Engineer: The target is a tetratricopeptide repeat protein from Methanoregula, possibly just one domain of it, and the binder is a 93-residue minibinder.

Target sequence: MEWIYAKGIPIEAQYLYRKALDYSQRGRDDEALKYLRQSVIIAPGYAKAFFEMGNCCARLGRFDEAREKYERATHIDPRVPAHA

Starting design: SLVAIADEHLRKLEGVDASDAPDPKRTLRNALKKARAIIEKAEKEGRTLTPAELDAVLEAILDAMVEAEDNPELQAVGKGFLDAFLPEVKSQQ

Predicted structure:
Amino acid sequence: MEWIYAKGIPIEAQYLYRKALDYSQRGRDDEALKYLRQSVIIAPGYAKAFFEMGNCCARLGRFDEAREKYERATHIDPRVPAHA
Amino acid sequence: SLVAIADEHLRKLEGVDASDAPDPKRTLRNALKKARAIIEKAEKEGRTLTPAELDAVLEAILDAMVEAEDNPELQAVGKGFLDAFLPEVKSQQ
């Protein structure tokens, strides 16, 4: 049970999040966003994933989208920016 | 069983029309076949999936679903497999 739903987020959403971070670290934010979109579809309450989408969008110069993702992330968990 | 779940979703995939975008369908087919092979090996050895085997199945299916982002029918096949697969793996633990 616990390895499937670690910290209340489904493991498949966590896998997609980790894969997106790997792409982002390699400067491939467009690929990272594809993984993050799937992650939040599976887990709509995954505040960290929305926050990372904001980071990817900002690096791509998509500032309106970045703001929307950051707002979604902080609405879900106000502490997310402090942990980034 | 896990093999039966994989076979069911391979059959469902073949009914999806992807004539204009064959690569995402092929990727998902290969992912499901890989999952089936991993599952079949564990069954022949009389054991459950290892964490590494589970990770390999998840990786293949989820990567294929990302590639199929714009195809709802392919998305439904991948999601349907995961929704059946993960509870069955849990029940075998």
């Amino acid at each position: 049970m616990e390895w499937i739903y670690a910290k209340g987020i489904p493991i498949e959403a966590q896998y997609l999040y980790r894969k997106a971070l790997d792409y982002s670290q390699r400067g491939r934010d467009d690929e990272a966003l594809k993984y993050l979109r799937q992650s939040v579809i599976i887990a709509p309450g995954y505040a960290k994933a929305f926050f990372e989408m904001g980071n990817c969008c900002a690096r791509l110069g998509r500032f309106d989208e970045a703001r929307e993702k950051y707002e979604r992330a902080t609405h879900i968990d106000p502490r997310v920016p402090a942990h980034a | 069983s896990l093999v039966a779940i994989a076979d069911e979703h391979l059959r469902k995939l073949e009914g999806v029309d992807a004539s204009d975008a064959p690569d995402p369908k092929r990727t998902l087919r290969n992912a499901l076949k890989k999952a089936r092979a991993i599952i079949e090996k564990a069954e022949k050895e009389g054991r459950t999936l290892t964490p590494a085997e589970l990770d390999a199945v998840l990786e293949a299916i989820l990567d294929a679903m990302v590639e199929a982002e714009d195809n709802p029918e392919l998305q439904a096949v991948g999601k349907g497999f995961l929704d059946a697969f993960l509870p069955e793996v849990k029940s075998q633990q």

What is the site like?

Analyst: It is mostly helical. The target offers I11, Y15, L16, Y35 and I42 as nonpolar or aromatic surface, alongside the polar or charged E12, K19, K34, R37 and Q38, with M1 and I4 in loops. The binder faces it with helices 3 and 4 and a loop. All structures and binding outcomes here are computed estimates, and none is measured.

Engineer: Compared with the starting design, does K12R+L62G improve binding?

Analyst: No, predicted binding declines sharply, and the mutant has no reliable pose. Binder K12 has no steady target contact, whereas L62, on helix 3, rests against the target's E12, Y15 and L16. Glycine removes that side chain and tends to destabilize helices, so it is the likelier cause, though the mutations are not separated.

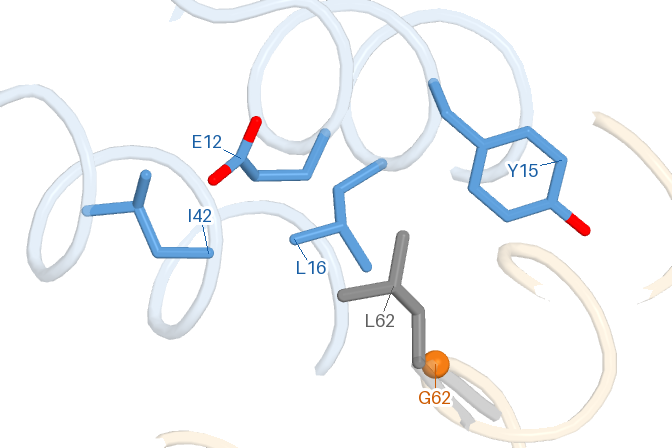
L62G laid onto the earlier pose, with the old side chain gray, the new one orange, and target E12, Y15, L16 and I42 blue. Dashes in these pictures mark polar contacts in a single prediction; only those that persist from model to model count as bonds in the text.

Engineer: If the binder carries E59L, does binding get stronger?

Analyst: No, it is predicted to weaken. E59, on helix 3, lies against the target's Y15, and with leucine the binder's placement becomes uncertain. Leucine often suits an aromatic neighbor, but its branched bulk may fit poorly here.

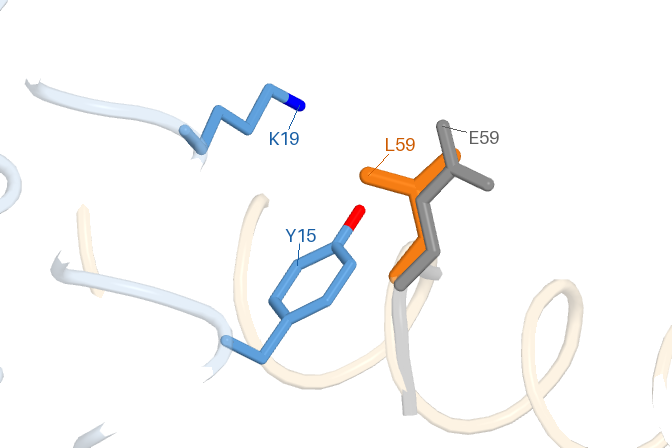
E59L beside target Y15 and K19.

Engineer: Would M65R make the binder worse or better?

Analyst: Better, by prediction, and it enters the working design. M65, on helix 3, only grazes the target's Q38, and arginine just brushes I42. Such faint contacts do not explain the gain.

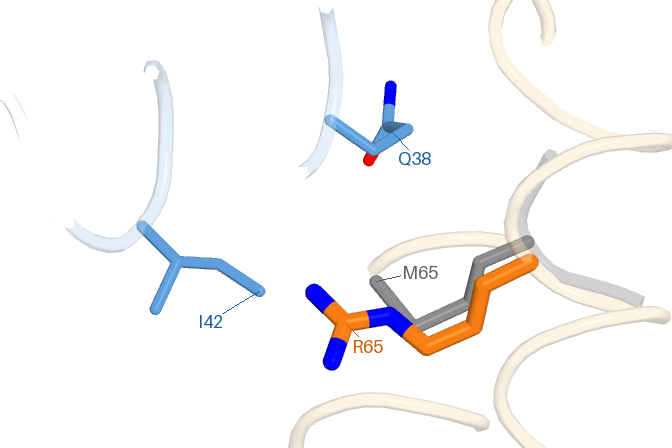
M65R with target Q38 and I42.

Engineer: Against that working design, does D63V+K90G improve binding?

Analyst: No, modelled binding falls steeply, with no dependable pose. Binder D63, on helix 3, forms a salt bridge with the target's K19 and a hydrogen bond to Y35, and valine can do neither. K90, on helix 4, touches the target's M1 and I4, which glycine has no side chain to reach. Either loss could matter.

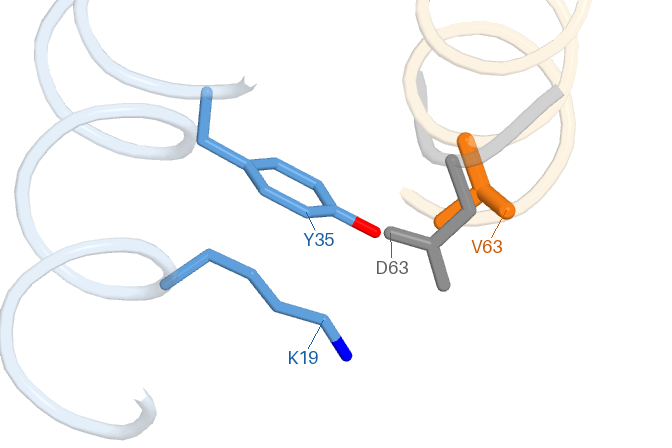
D63V with target K19 and Y35.

Engineer: With D55I, does binding get stronger?

Analyst: No, it is expected to weaken greatly, and no convincing complex emerges. D55, on helix 3, leans on the target's Y15 and hydrogen bonds to it. Isoleucine is nonpolar and branches next to the backbone, which may be awkward at a position that favors a polar group.

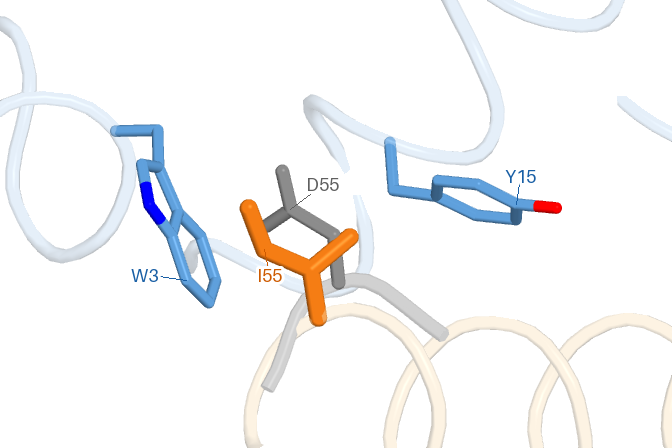
D55I with target W3 and Y15.

Engineer: Is D55L+K90A worse or better?

Analyst: Much worse in the prediction, again without a trustworthy pose. Leucine suits helices better than isoleucine but is just as unable to hydrogen bond to the target's Y15, hinting that greasiness is the trouble at binder position 55. Alanine also shortens the side chain that reaches M1 and I4, so the cause stays ambiguous.

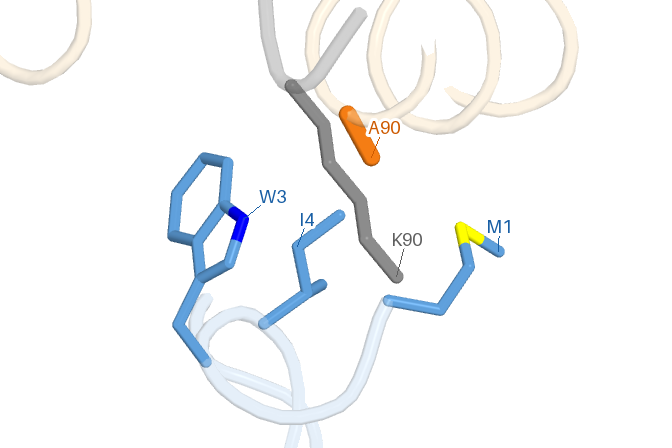
K90A with target M1, W3 and I4.

Engineer: Does D55E+K90Q improve on the working design?

Analyst: Yes, predicted binding improves, and both mutations join M65R. E55 has no steady target contact, so the hydrogen bond from that position to Y15 appears dispensable. Q90 exchanges the target's M1 for W3 while keeping I4, and binder L86 now meets I11. Helix 4 may be seated better, but neither mutation can take the credit alone.

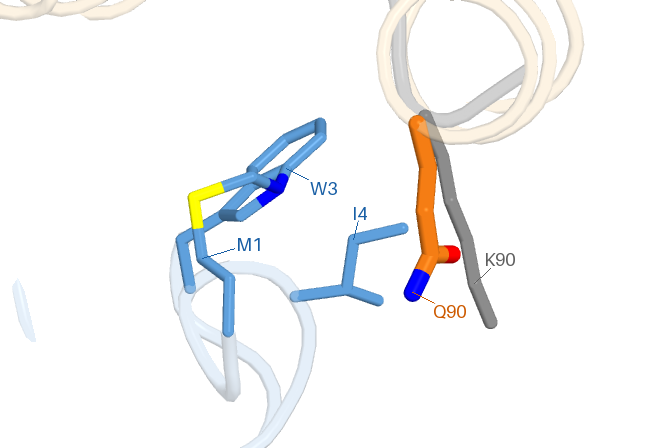
K90Q with target M1, W3 and I4.

Engineer: If the binder carries G15E, does binding get stronger?

Analyst: No, it is computed to stay about the same, so glycine remains. Binder position 15 is on helix 1, and neither residue there makes steady contact with the target.

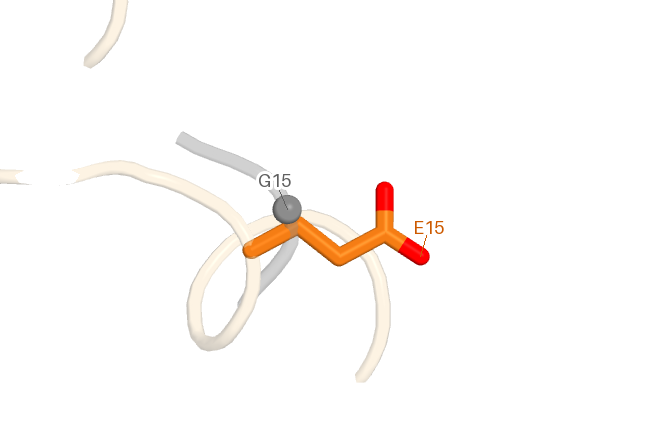
G15E, with no target residue close enough to be drawn.

Engineer: Would E59R+Q90N make it worse or better?

Analyst: Far worse, as modelled, with no settled pose. Arginine puts a long, positive side chain where E59 meets the target's Y15, near the positive K19. Asparagine is shorter than Q90 and may fall short of W3 and I4. Both explanations are plausible, and this mutant cannot distinguish them.

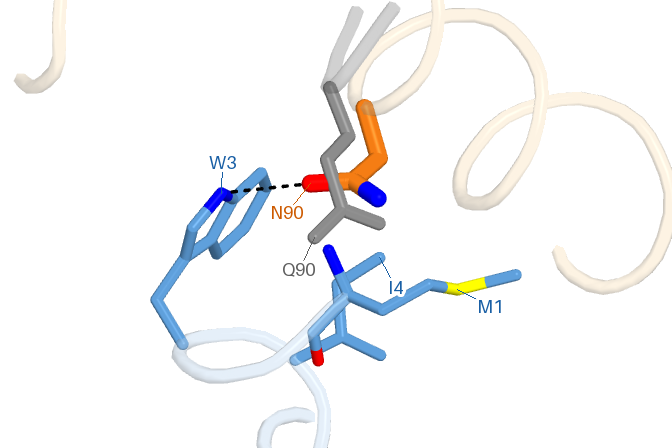
Q90N with target M1, W3 and I4.

Engineer: Does E59D+R65I improve binding?

Analyst: No, predicted binding drops a long way. D59 trades the contact with the target's Y15 for a salt bridge to K19, while I65 grazes Q38 but no longer I42. Binder E55 picks up Y15, Q93 reaches W3, and K79 replaces Q75 in hydrogen bonding to Q38, but L86 leaves I11. The interface seems to shift, and a new salt bridge does not make up for whatever the pair costs.

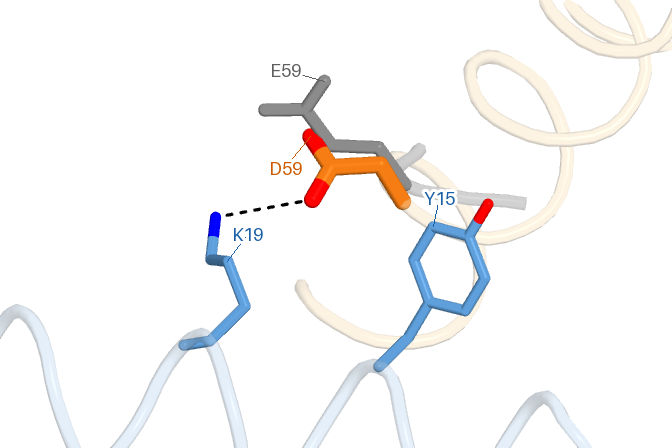
E59D beside target Y15 and K19.

Engineer: With L62I, does binding get stronger?

Analyst: No, it is expected to weaken severely, and the pose becomes unreliable. Isoleucine has the same atoms as leucine but branches closer to the backbone. The patch formed by the target's E12, Y15 and L16 therefore seems to demand a particular shape as well as nonpolar character.

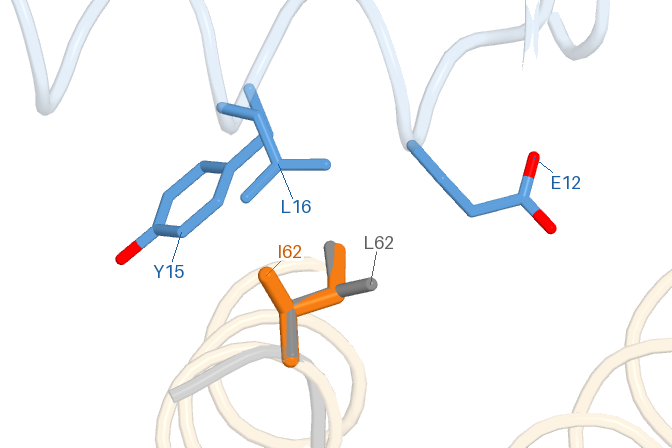
L62I with target E12, Y15 and L16.

Engineer: Is V66Y worse or better?

Analyst: Much worse by prediction, with no credible placement. V66, on helix 3, nestles among the target's K34, Y35 and Q38. A tyrosine ring is probably too large for a space that valine fills.

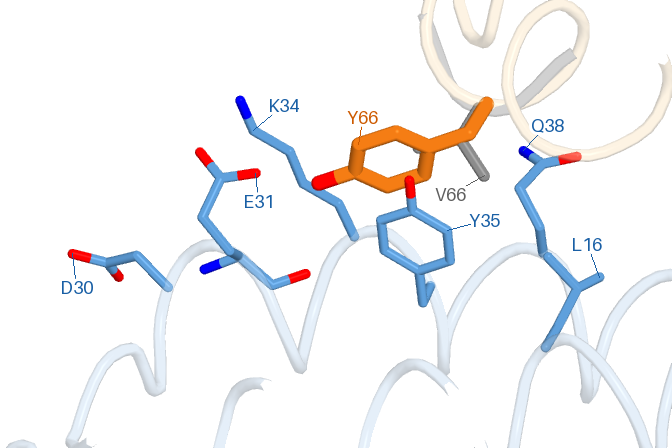
V66Y laid onto the earlier pose, with target residues including K34, Y35 and Q38.

Engineer: Does E69R improve on the working design?

Analyst: No, computed binding declines heavily, and the pose is left in doubt. E69, in a binder loop, forms a salt bridge with the target's R37. Reversing the charge likely turns that attraction into repulsion, with the target's K34 nearby too.

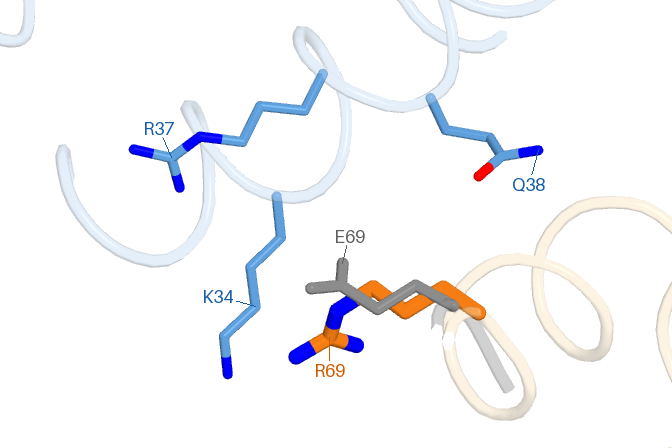
E69R with target K34, R37 and Q38.

Engineer: If the binder carries E59A, does binding get stronger?

Analyst: Yes, it is predicted to strengthen, and E59A is carried forward. Alanine still touches the target's Y15, although binder D63 loses its salt bridge with K19. Given the leucine, arginine and aspartate mutants, a small, uncharged, helix-friendly residue seems to sit best against that ring.

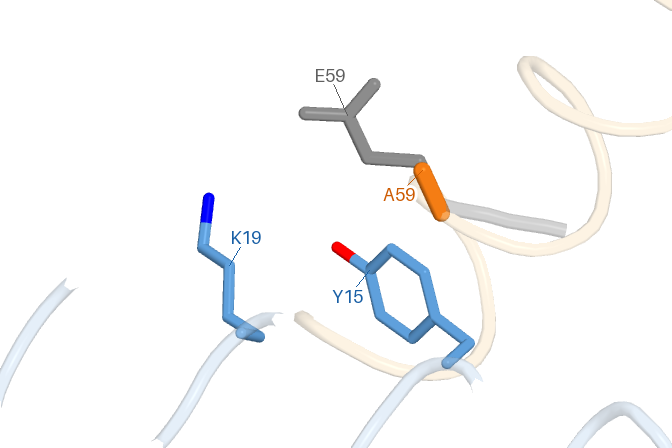
E59A beside target Y15 and K19.

Engineer: Would L54D+D63N make it worse or better?

Analyst: Far worse, according to the prediction. In the working design, D63 lies against the target's Y35 and hydrogen bonds to both Y15 and Y35, whereas N63 keeps only the bond to Y35. Binder L58 and L86 also lose I11. Position 54 has no steady target contact before or after, but aspartate there might unsettle helix 3, so D63N is not necessarily the sole cause.

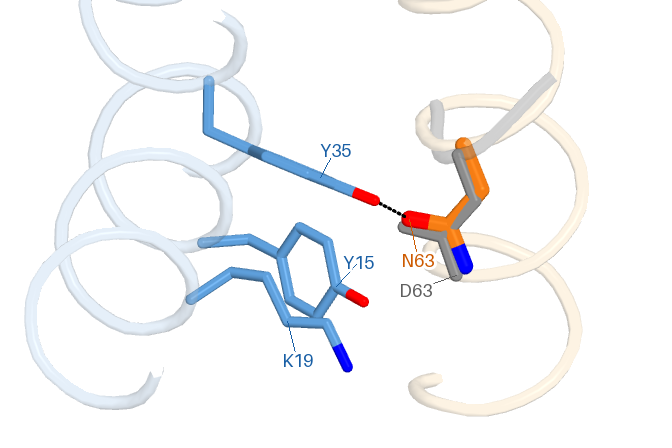
D63N with target Y15, K19 and Y35.

Engineer: Does L58S improve binding?

Analyst: No, modelled binding falls sharply. L58, on helix 3, covers the target's I11, while the small, polar serine makes no steady contact, and binder L86 loses I11 too. D63 shifts from resting on Y35 to Y15 and regains its K19 salt bridge, and binder D83 moves away from the like-charged E12. Those electrostatic gains apparently cannot offset uncovering I11.

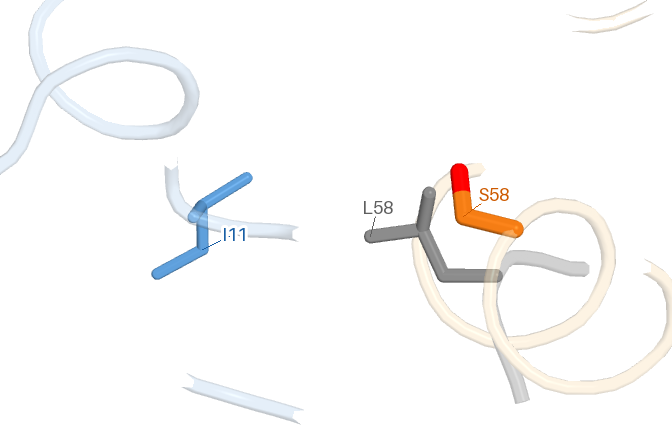
L58S with target I11.

Engineer: With L62E, does binding get stronger?

Analyst: No, it is expected to weaken greatly. Glutamate still touches the target's Y15 and L16 but loses E12. It probably pays for placing a charge against nonpolar surface, close to another acid.

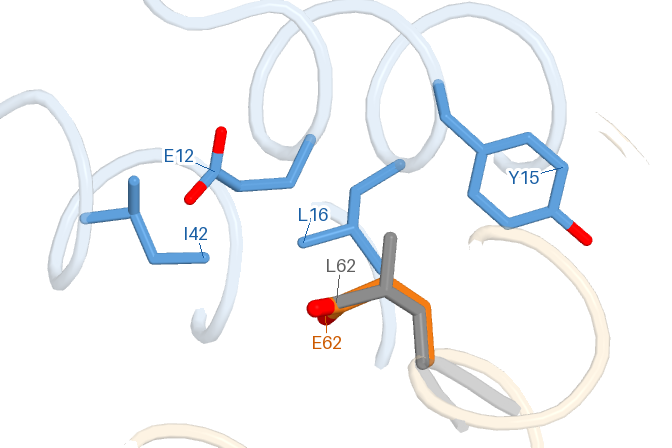
L62E with target E12, Y15, L16 and I42.

Engineer: With A59 now in place, is L62I worse or better?

Analyst: Again far worse in the prediction, with no reliable pose. The smaller residue at binder position 59 does not rescue it, reinforcing the inference that leucine's shape matters against the target's E12, Y15 and L16.

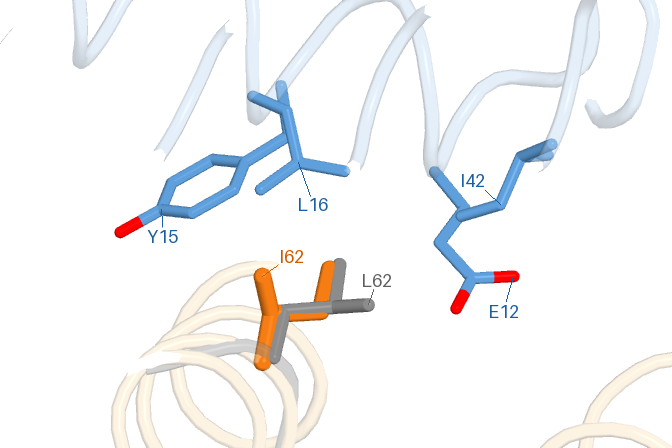
L62I in the A59 background, with target E12, Y15, L16 and I42.

Engineer: Which design comes out best overall?

Analyst: The one carrying D55E+E59A+M65R+K90Q. It has a confidently modelled interface and is predicted to bind far better than the starting design.

Final design: SLVAIADEHLRKLEGVDASDAPDPKRTLRNALKKARAIIEKAEKEGRTLTPAELEAVLAAILDARVEAEDNPELQAVGKGFLDAFLPEVQSQQ

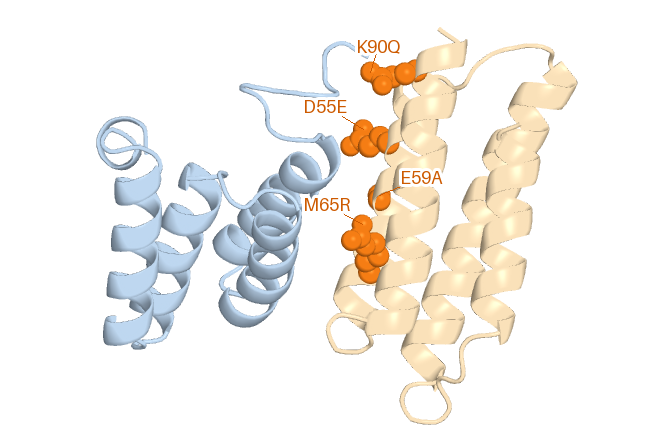
The final complex, with the target pale blue, the binder pale orange, and side chains that differ from the start as orange spheres.

Engineer: So what does this target want from a binder?

Analyst: The predictions favor a closely fitted nonpolar core along helix 3: leucine at 62 against the target's E12, Y15 and L16, leucine at 58 over I11, a small alanine at 59 beside Y15, and a compact valine at 66 among K34, Y35 and Q38. Binder L86 adds cover for I11 from helix 4.

Around that core, they favor an acid at 69 facing the target's R37 and aspartate at 63 bonding to Y15 and Y35, with binder Q75 bonding to Q38. Arginine at 65 helps for unclear reasons, and glutamate at 55 and glutamine at 90, which touches the target's I4, are supported only as a pair.

They argue against changing the shape or charge of binder position 62, adding an aromatic ring at 66, putting a positive charge at 69, exposing the target's I11, and placing large nonpolar residues at 55 or 59. A salt bridge to the target's K19 does not appear worth pursuing at the expense of the nonpolar fit.